# Sequential Mutation of a Minibinder against an Aminotransferase Class I/Class II Large Domain-Containing Protein

The target was the aminotransferase class I/class II large domain-containing protein from a Dehalococcoidia bacterium.

Target sequence: MMEKFRIRRKIVHEGLNSIEGIDCRLPLGAFYAFPNISGTGLTSSEFAGKAFDEYGVALLSGTAFGKYGDNYIRISFANSEDNLSLAIDRLSKMIKDLH

Starting binder sequence: RPLPERYIVLIHIESKDPILRAALARARARFMPRLERLARQGPAVREEFRRALAEYEAVVRRLREERDARRAARGLEPDDQ

Backbone model:
């Protein structure tokens, strides 16, 4: 039980930090990461919109969580390991495809 | 460009504030089964999925604004938790 949460957190934390322009501090909770995506050149809304429209990942922009959320997204890791890995792969491809 | 066959939903919204946490749990129960069903159907229902996601986001935003208003009435700053 506890090991599965640790694995999911590791997948998301390490996976996000492998993506150019994304800086994700180690999540303190069991349910989500709050990566800084300002290095990608996208706003939070652009990132969330593109992930949804073109890459099949549904997430909320950071602006839903406060006025300073424009540089962040919130990513839940309350999901299966396979889904988290696939979502990370899709986001990685999204950033690579920017140029 | 081909779209993925299904969406992956990475949304879980939580709070340390007991009132907001309870309201978020109710909103999650209301919306997540529909969102997960739409996600499994994939691009064919993309516009319905987009509308459902926008509805959920609007509810979450309103609930957080209500929490912020309660905190302001107590002389506290907005809380992102």

All structures and binding outcomes described here were computed from predicted complexes; none has been measured.

1. The first round made the mutation p.Ile8Val in the binder's N-terminal loop. With p.Ile8Val adopted, the target was predicted to be held about equally tightly, and the template stayed as it was. Ile8 sat among target residues Asn83, Leu86, Ala87 and Arg90, while its backbone hydrogen-bonded with the backbone of Gly56 and Ala58. Val8 kept both backbone bonds and lost only the contact with Arg90. The two side chains are both aliphatic and differ by one carbon, which probably explains the small effect.

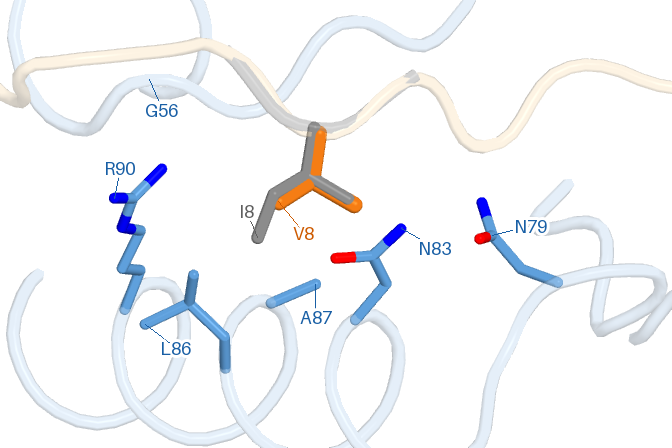
Close-up of p.Ile8Val, with the old side chain in gray, the new one in orange and target residues including Asn83, Leu86, Ala87 and Arg90 in blue. These views use one predicted model apiece and draw its polar contacts as dashes; some don't hold up in repeat predictions, and the text doesn't count them.

2. The second round made p.Leu3Val, near the start of the same loop. Engineered into the template, the mutation was predicted to preserve binding to the target, and the template was again retained. Leu3 of the binder had rested against Glu54 of the target; the shorter Val3 made only marginal contact with Asp53. A greasy side chain has little to gain beside these acidic residues, so its loss was probably cheap.

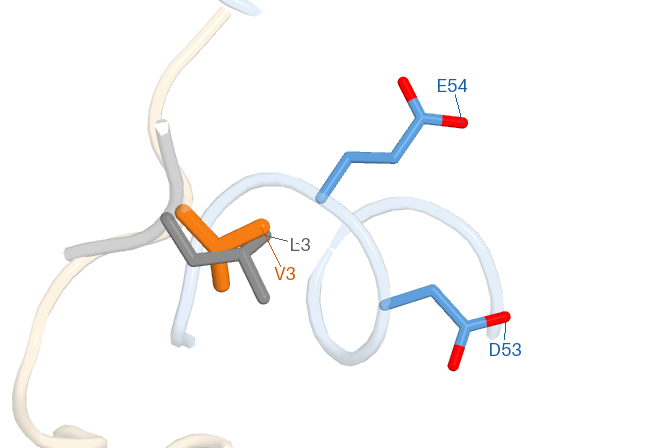
Close-up of p.Leu3Val beside target residues Asp53 and Glu54.

3. The third round made p.Val9Tyr, in the middle of the N-terminal loop. Where p.Val9Tyr was made, this binder's affinity was predicted to fall sharply, and the mutation was not carried forward. The backbone of residue 9 kept its hydrogen bond to Asn79 of the target, so that bond cannot account for the drop. The losses lay elsewhere: Leu3 left Glu54, Leu10 exchanged Ala87 for Asn79, and Arg64 gave up its hydrogen bond to the backbone of Phe65. The much larger tyrosine side chain may have disturbed the fit of its neighbors.

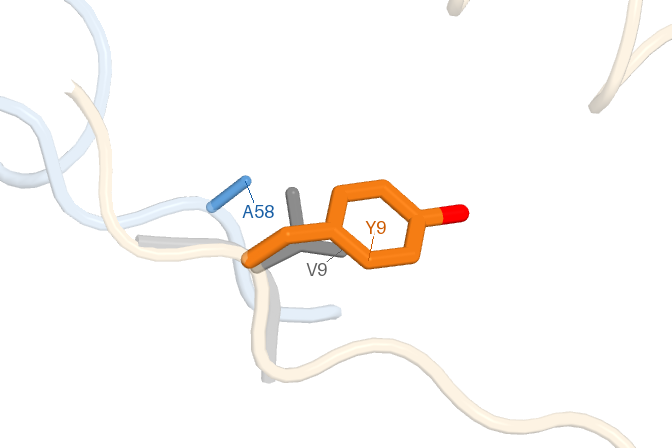
Close-up of p.Val9Tyr near target residue Ala58.

4. The fourth round combined p.Leu3Ile in the N-terminal loop with p.Leu53Tyr and p.Glu57Asp in the binder's second helix. With all three adopted, the target was predicted to be held far more weakly, and the template stayed unchanged. Leu53 had lain against Phe52 and Ala58 of the target; Tyr53 lost both and instead hydrogen-bonded to the backbone of Leu59. Asp57 had only a marginal hold on Leu60, where Glu57 had made full contact, and Ile3 had no lasting contact. Arg46 also lost Phe52, and Leu10 lost Ala87. Replacing a nonpolar side chain with a larger, partly polar one at position 53 may have contributed, but the three mutations were not separated.

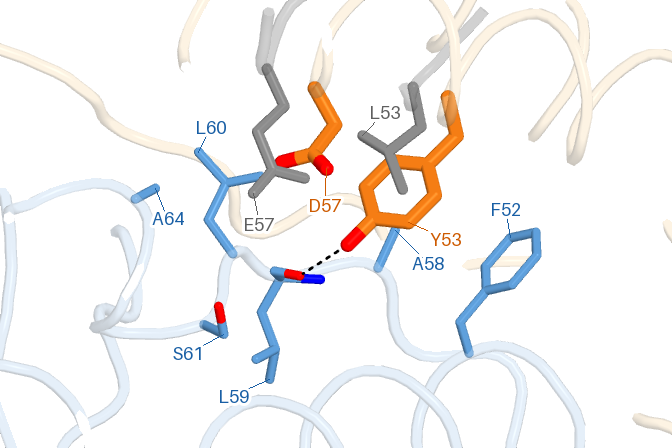
Close-up of p.Leu53Tyr and p.Glu57Asp, with target residues including Phe52, Ala58, Leu59 and Leu60.

5. The fifth round made p.Arg1Lys at the binder's first residue. Engineered into the template, the mutation was predicted to preserve binding to the target, and the template was kept. Arg1 had formed a salt bridge with Asp97 of the target, whereas Lys1 lay against Tyr55. New contacts also appeared from Pro4 to Gly56, His12 to Ala78 and Glu14 to Phe31. These may have offset the lost salt bridge.

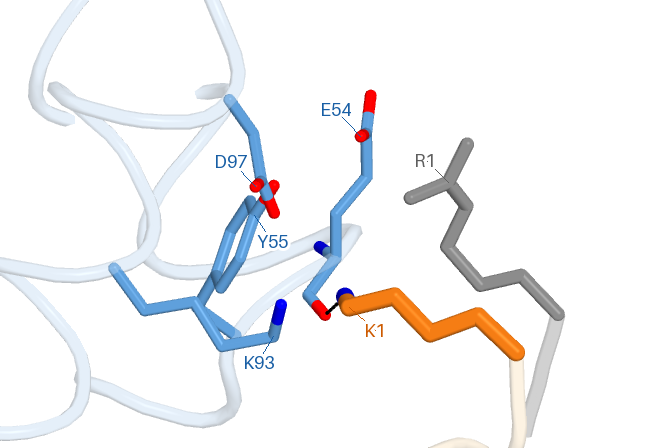
Close-up of p.Arg1Lys, with target residues Glu54, Tyr55, Lys93 and Asp97.

6. The sixth round combined p.Leu3Asn, p.Ile8Val and p.Val9His, all in the N-terminal loop. Where these three were made, this binder's affinity was predicted to slip, and none was carried forward. Asn3 lost the contact with Glu54. Val8 kept its backbone bonds with Gly56 and Ala58 but no longer reached Ala87 or Arg90. The backbone of His9 still hydrogen-bonded to Asn79. Since p.Ile8Val alone had been neutral in the first round, the other two mutations are the likelier source of the loss, though the round could not tell them apart.

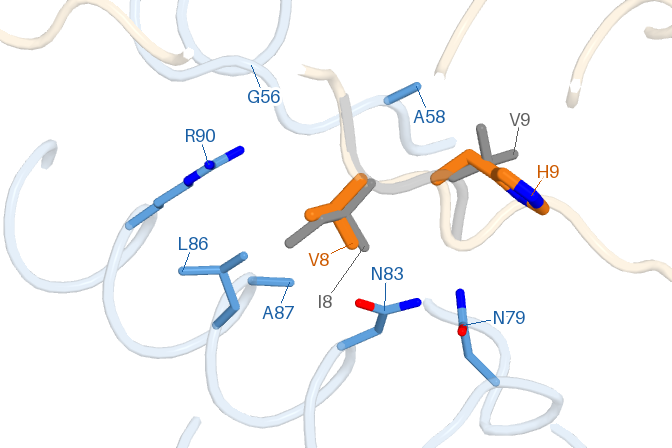
Close-up of p.Ile8Val and p.Val9His, with target residues including Gly56, Ala58, Asn79 and Asn83.

7. The seventh round made p.Asp80Glu in the C-terminal tail. With p.Asp80Glu adopted, the target was predicted to be held about equally tightly, and the template did not change. Asp80 had only grazed Phe65 and Gly66 of the target, and Glu80 only grazed Phe65. The charge was the same and the contact slight in both cases, so little difference would be expected.

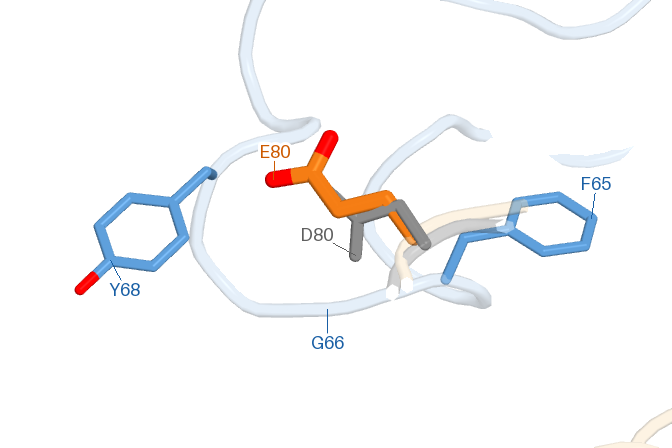
Close-up of p.Asp80Glu near target residues Phe65, Gly66 and Tyr68.

8. The eighth round made p.His12Tyr, toward the end of the N-terminal loop. Engineered into the template, the mutation was predicted to preserve binding to the target, and His12 was retained. His12 had lain against Phe31 of the target; Tyr12 kept that contact and added Ala78. Both side chains are aromatic, which probably let one stand in for the other, and the extra contact brought no clear predicted gain.

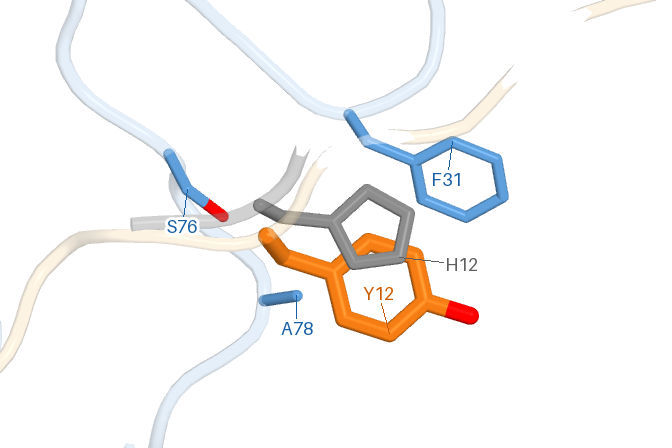
Close-up of p.His12Tyr, with target residues Phe31, Ser76 and Ala78.

9. The ninth round made p.Arg64Tyr in the second helix. Where p.Arg64Tyr was made, this binder's affinity was predicted to climb, and the mutation entered the template. Arg64 had lain against Phe65 of the target and hydrogen-bonded to its backbone. Tyr64 kept the contact with Phe65 but hydrogen-bonded to Arg74 instead. Nearby, Val60 gained Leu60 of the target and Glu14 gained Phe31. A neutral aromatic side chain probably suited a site between Phe65 and the positively charged Arg74 better than another positive charge.

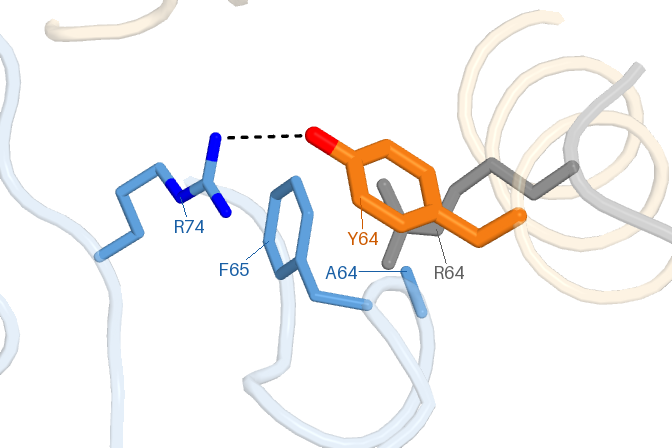
Close-up of p.Arg64Tyr, with target residues Ala64, Phe65 and Arg74.

10. The tenth round made p.Ile8Val again, now in the template carrying Tyr64. With p.Ile8Val adopted, the target was predicted to be held about equally tightly, and Ile8 stayed. As before, Val8 kept the backbone bonds with Gly56 and Ala58 and the contacts with Asn83, Leu86 and Ala87, losing only Arg90. That contact therefore seems to add little in either background.

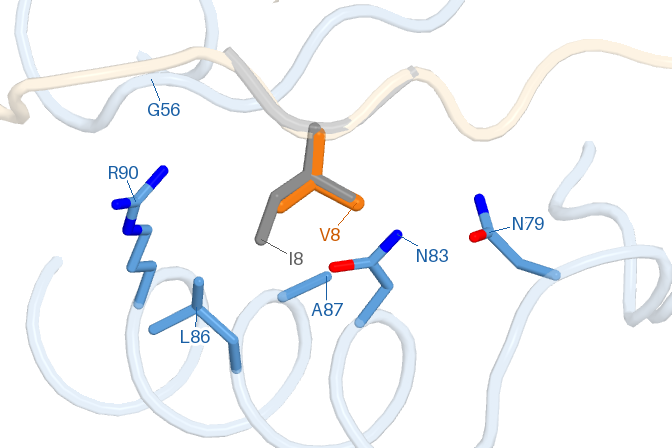
Close-up of p.Ile8Val in the Tyr64 background, with target residues including Asn83, Leu86, Ala87 and Arg90.

11. The eleventh round made p.Phe49Met in the second helix. Engineered into the template, the mutation was predicted to tighten binding to the target, and Met49 was carried forward with Tyr64. Phe49 had touched Phe52 and Ala58 of the target, while Met49 kept only Phe52. Leu53 and Val9 of the binder took up contact with Ala58, and Leu10 gained Asn79, although Leu3 lost Glu54 and Glu57 lost Leu60. Methionine is slimmer than phenylalanine yet still nonpolar, which may have given these neighbors room; the contacts alone do not settle the matter.

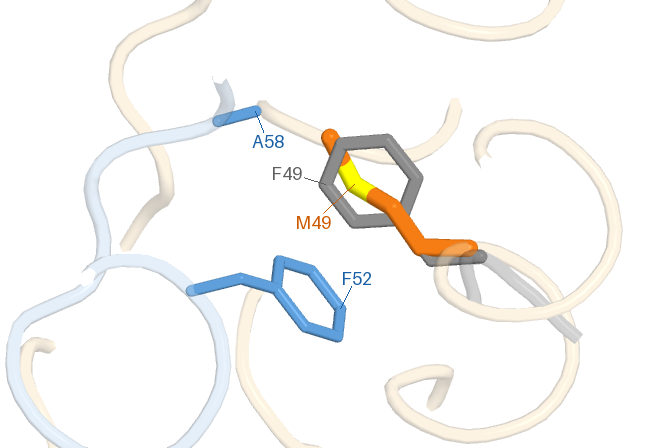
Close-up of p.Phe49Met, with target residues Phe52 and Ala58.

12. The twelfth round made p.Asp79Glu in the C-terminal tail. Where p.Asp79Glu was made, this binder's affinity was predicted to be preserved, and the template was kept. Asp79 had no lasting contact with the target, and Glu79 merely brushed Phe65. A change that keeps the charge at a position so little engaged would be expected to matter little.

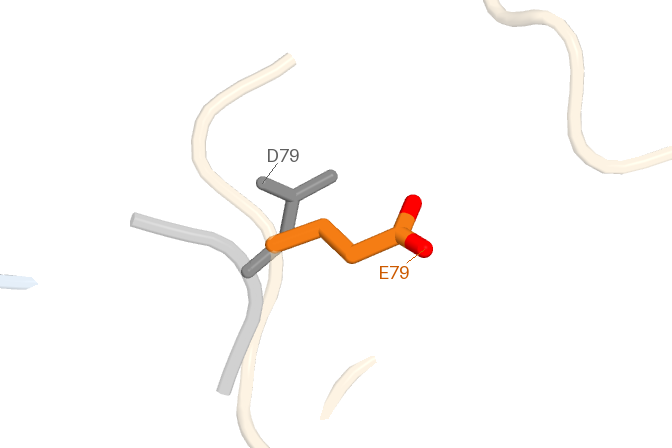
Close-up of p.Asp79Glu, where no target residue is close enough to be drawn.

13. The thirteenth round combined p.Arg1Ser, p.His12Ala and p.Ile13Val, all in the N-terminal loop. With the three adopted, the target was predicted to be held more tightly, and all three joined Met49 and Tyr64 in the template. Arg1, which in this template had lain against Tyr55, gave way to a serine without lasting contact. Ala12 exchanged Phe31 of the target for Tyr32 and Ser76, and Val13 kept Phe65. Leu10 moved from Val57 to Leu84, Glu57 recovered Leu60, and the backbone of Glu14 hydrogen-bonded to Arg74. The smaller side chains may have allowed a closer fit, but the gain cannot be assigned to any one of them.

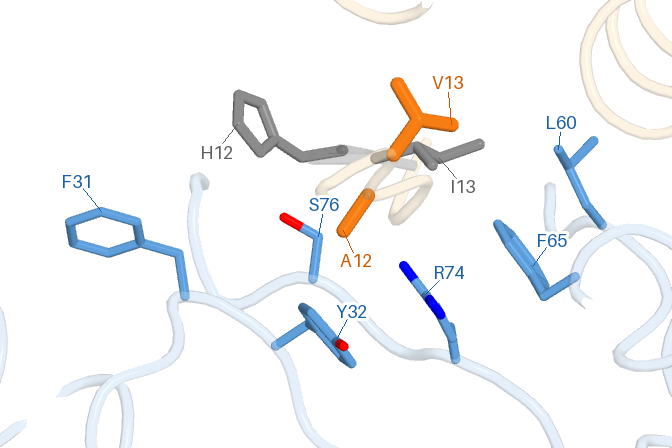
Close-up of p.His12Ala and p.Ile13Val, with target residues including Phe31, Tyr32, Phe65 and Ser76.

14. The fourteenth round made p.Arg50Phe in the second helix. Engineered into the template, the mutation was predicted to loosen binding to the target, and Arg50 was retained. Arg50 had lain against Phe52 of the target and formed a salt bridge with Asp53. Phe50 kept the first contact but, being uncharged, could not form the second. That lost charge pairing is the likeliest reason for the decline, though Leu10 also lost Asn79 and Leu84, and Ala12 lost Tyr32.

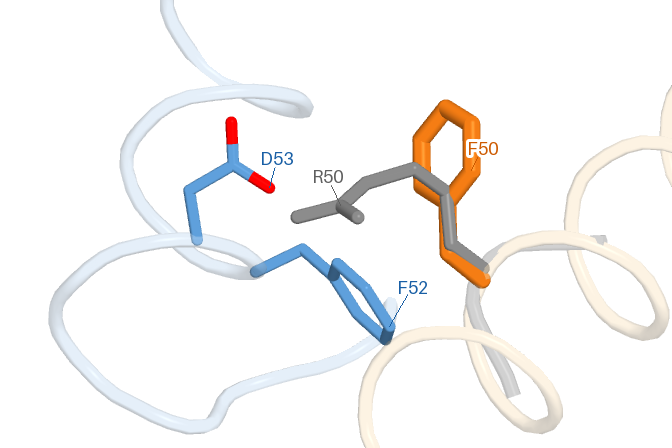
Close-up of p.Arg50Phe, with target residues Phe52 and Asp53.

15. The fifteenth round made p.Arg61Glu in the second helix. Where p.Arg61Glu was made, this binder's affinity was predicted to be preserved, and the template stayed as it was. Arg61 had hydrogen-bonded to both the side chain and the backbone of Thr63 and had lain against Ala64. Glu61 kept only Ala64, which Val60 now touched as well. Even a reversal of charge had no clear predicted effect, so the bonds to Thr63 probably contribute little overall.

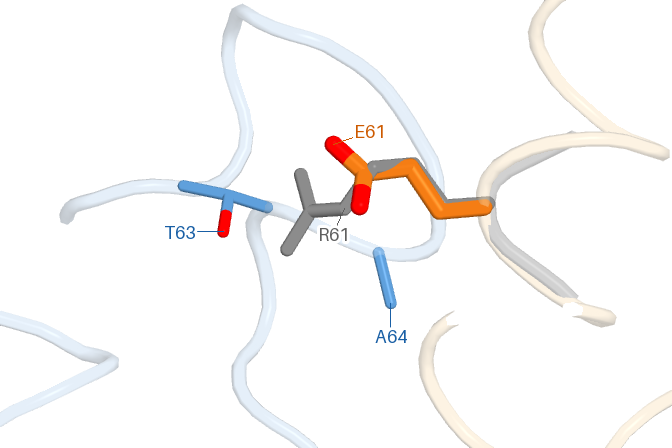
Close-up of p.Arg61Glu, with target residues Thr63 and Ala64.

16. The sixteenth round combined p.Tyr7Val, p.Leu10Ile and p.Ile11Leu in the N-terminal loop. With all three adopted, the target was predicted to be held about equally tightly, and none was carried forward. Val7 kept Phe52 and Gly56 of the target and added Val57 and Ala58. Ile10 kept its backbone bonds with Ala58 and Ser76, but exchanged Asn79 and Leu84 for Val57 and Leu59. Leu11 kept Leu59 and Leu60 and gained a backbone bond with Ala58. Nonpolar side chains remained against a largely nonpolar surface, which probably explains the balance.

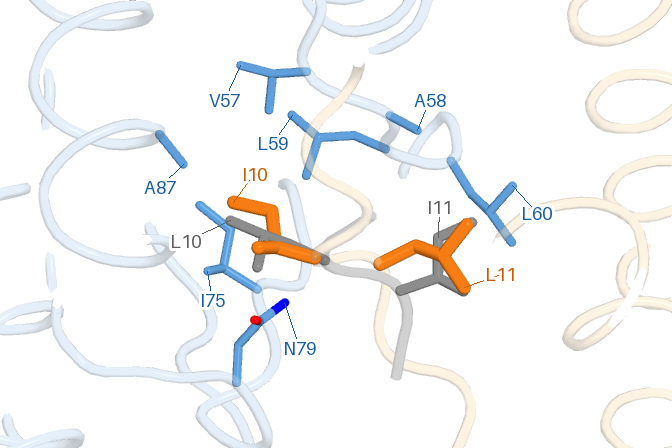
Close-up of p.Leu10Ile and p.Ile11Leu, with target residues including Val57, Leu59, Leu60 and Ile75.

17. The seventeenth round combined p.Arg6Gln in the N-terminal loop, p.Arg61Lys in the second helix and p.Gln81Ala at the C-terminus. Engineered into the template together, they were predicted to preserve binding to the target, and the template was kept. Gln6 lost the side-chain hydrogen bond to Asn83 but kept its backbone bond to Arg90. Lys61 lost Thr63 and kept Ala64, while Ala81 gave up a slight contact with Tyr32 and Arg74. The lost polar contacts seem to have carried little net weight.

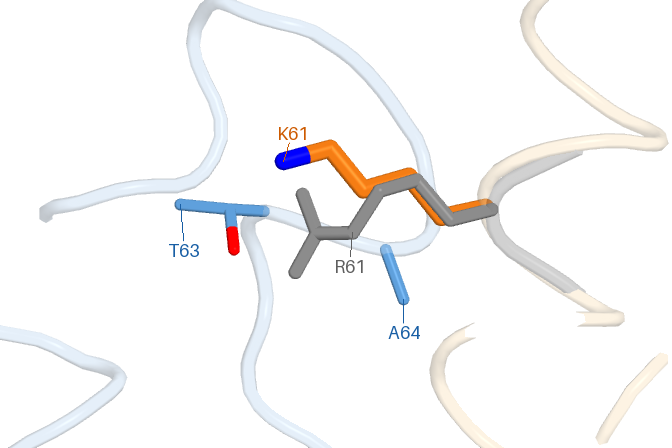
Close-up of p.Arg61Lys, with target residues Thr63 and Ala64.

18. The eighteenth round made p.Pro78Trp in the C-terminal tail. Where p.Pro78Trp was made, this binder's affinity was predicted to be preserved, and Pro78 stayed. Pro78 had only skimmed Lys67 of the target, and Trp78 found no lasting contact at all. Added aromatic surface can help only where it meets the target, which probably explains the lack of effect.

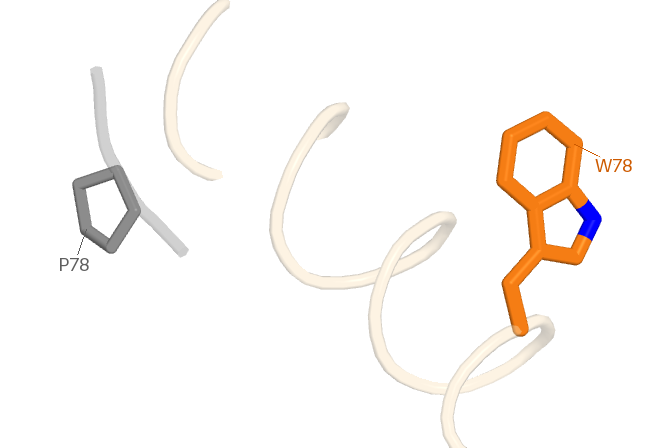
Close-up of p.Pro78Trp, with the old binder laid onto the new pose and no target residue close enough to be drawn.

The best design overall was therefore the template from the thirteenth round, carrying p.Arg1Ser, p.His12Ala, p.Ile13Val, p.Phe49Met and p.Arg64Tyr. It was predicted to bind far better than the starting design.

Final binder sequence: SPLPERYIVLIAVESKDPILRAALARARARFMPRLERLARQGPAVREEMRRALAEYEAVVRRLYEERDARRAARGLEPDDQ

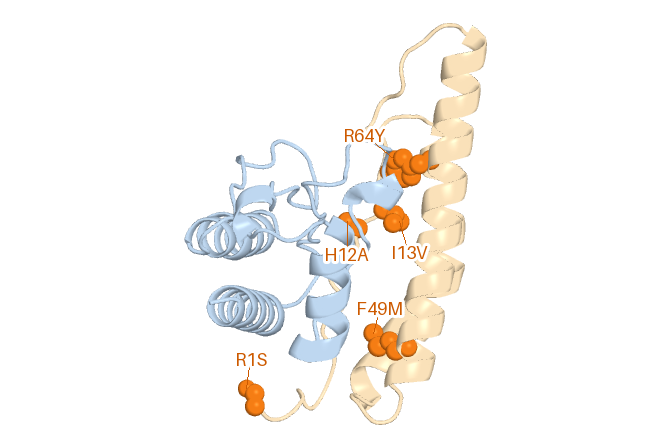
The whole final complex, with the target in pale blue, the binder in pale orange and the side chains that differ from the start shown as orange spheres.

Taken together, the predictions favor a binder that joins two surfaces. The first is the N-terminal loop, where the backbones of residues 8 and 10 bond with Gly56, Ala58 and Ser76 of the target, and that of residue 9 bonds to Asn79. Aliphatic side chains suit this stretch: valine matched isoleucine at position 8, and nonpolar exchanges at positions 7, 10 and 11 were tolerated together. Position 9 is best left as valine, since tyrosine there was predicted to be strongly harmful and histidine appeared in a weaker combination. Small residues at positions 1, 12 and 13 came with a predicted gain, but only as a group.

The second surface is the second helix. The predictions favor methionine at position 49 against Phe52, arginine at position 50 opposite Asp53, and tyrosine at position 64 beside Phe65 and Arg74. Leu53 and Glu57 are prudently kept, although their replacements were tested only together and alongside a change at position 3. That position accepted valine alone, and its part in the two weaker combinations remains open. Position 61 tolerated glutamate, and also lysine in a combination. The tail residues tested, 78 to 81, offered no clear predicted benefit. What the predictions advise against is bulk at position 9 and the loss of positive charge at position 50.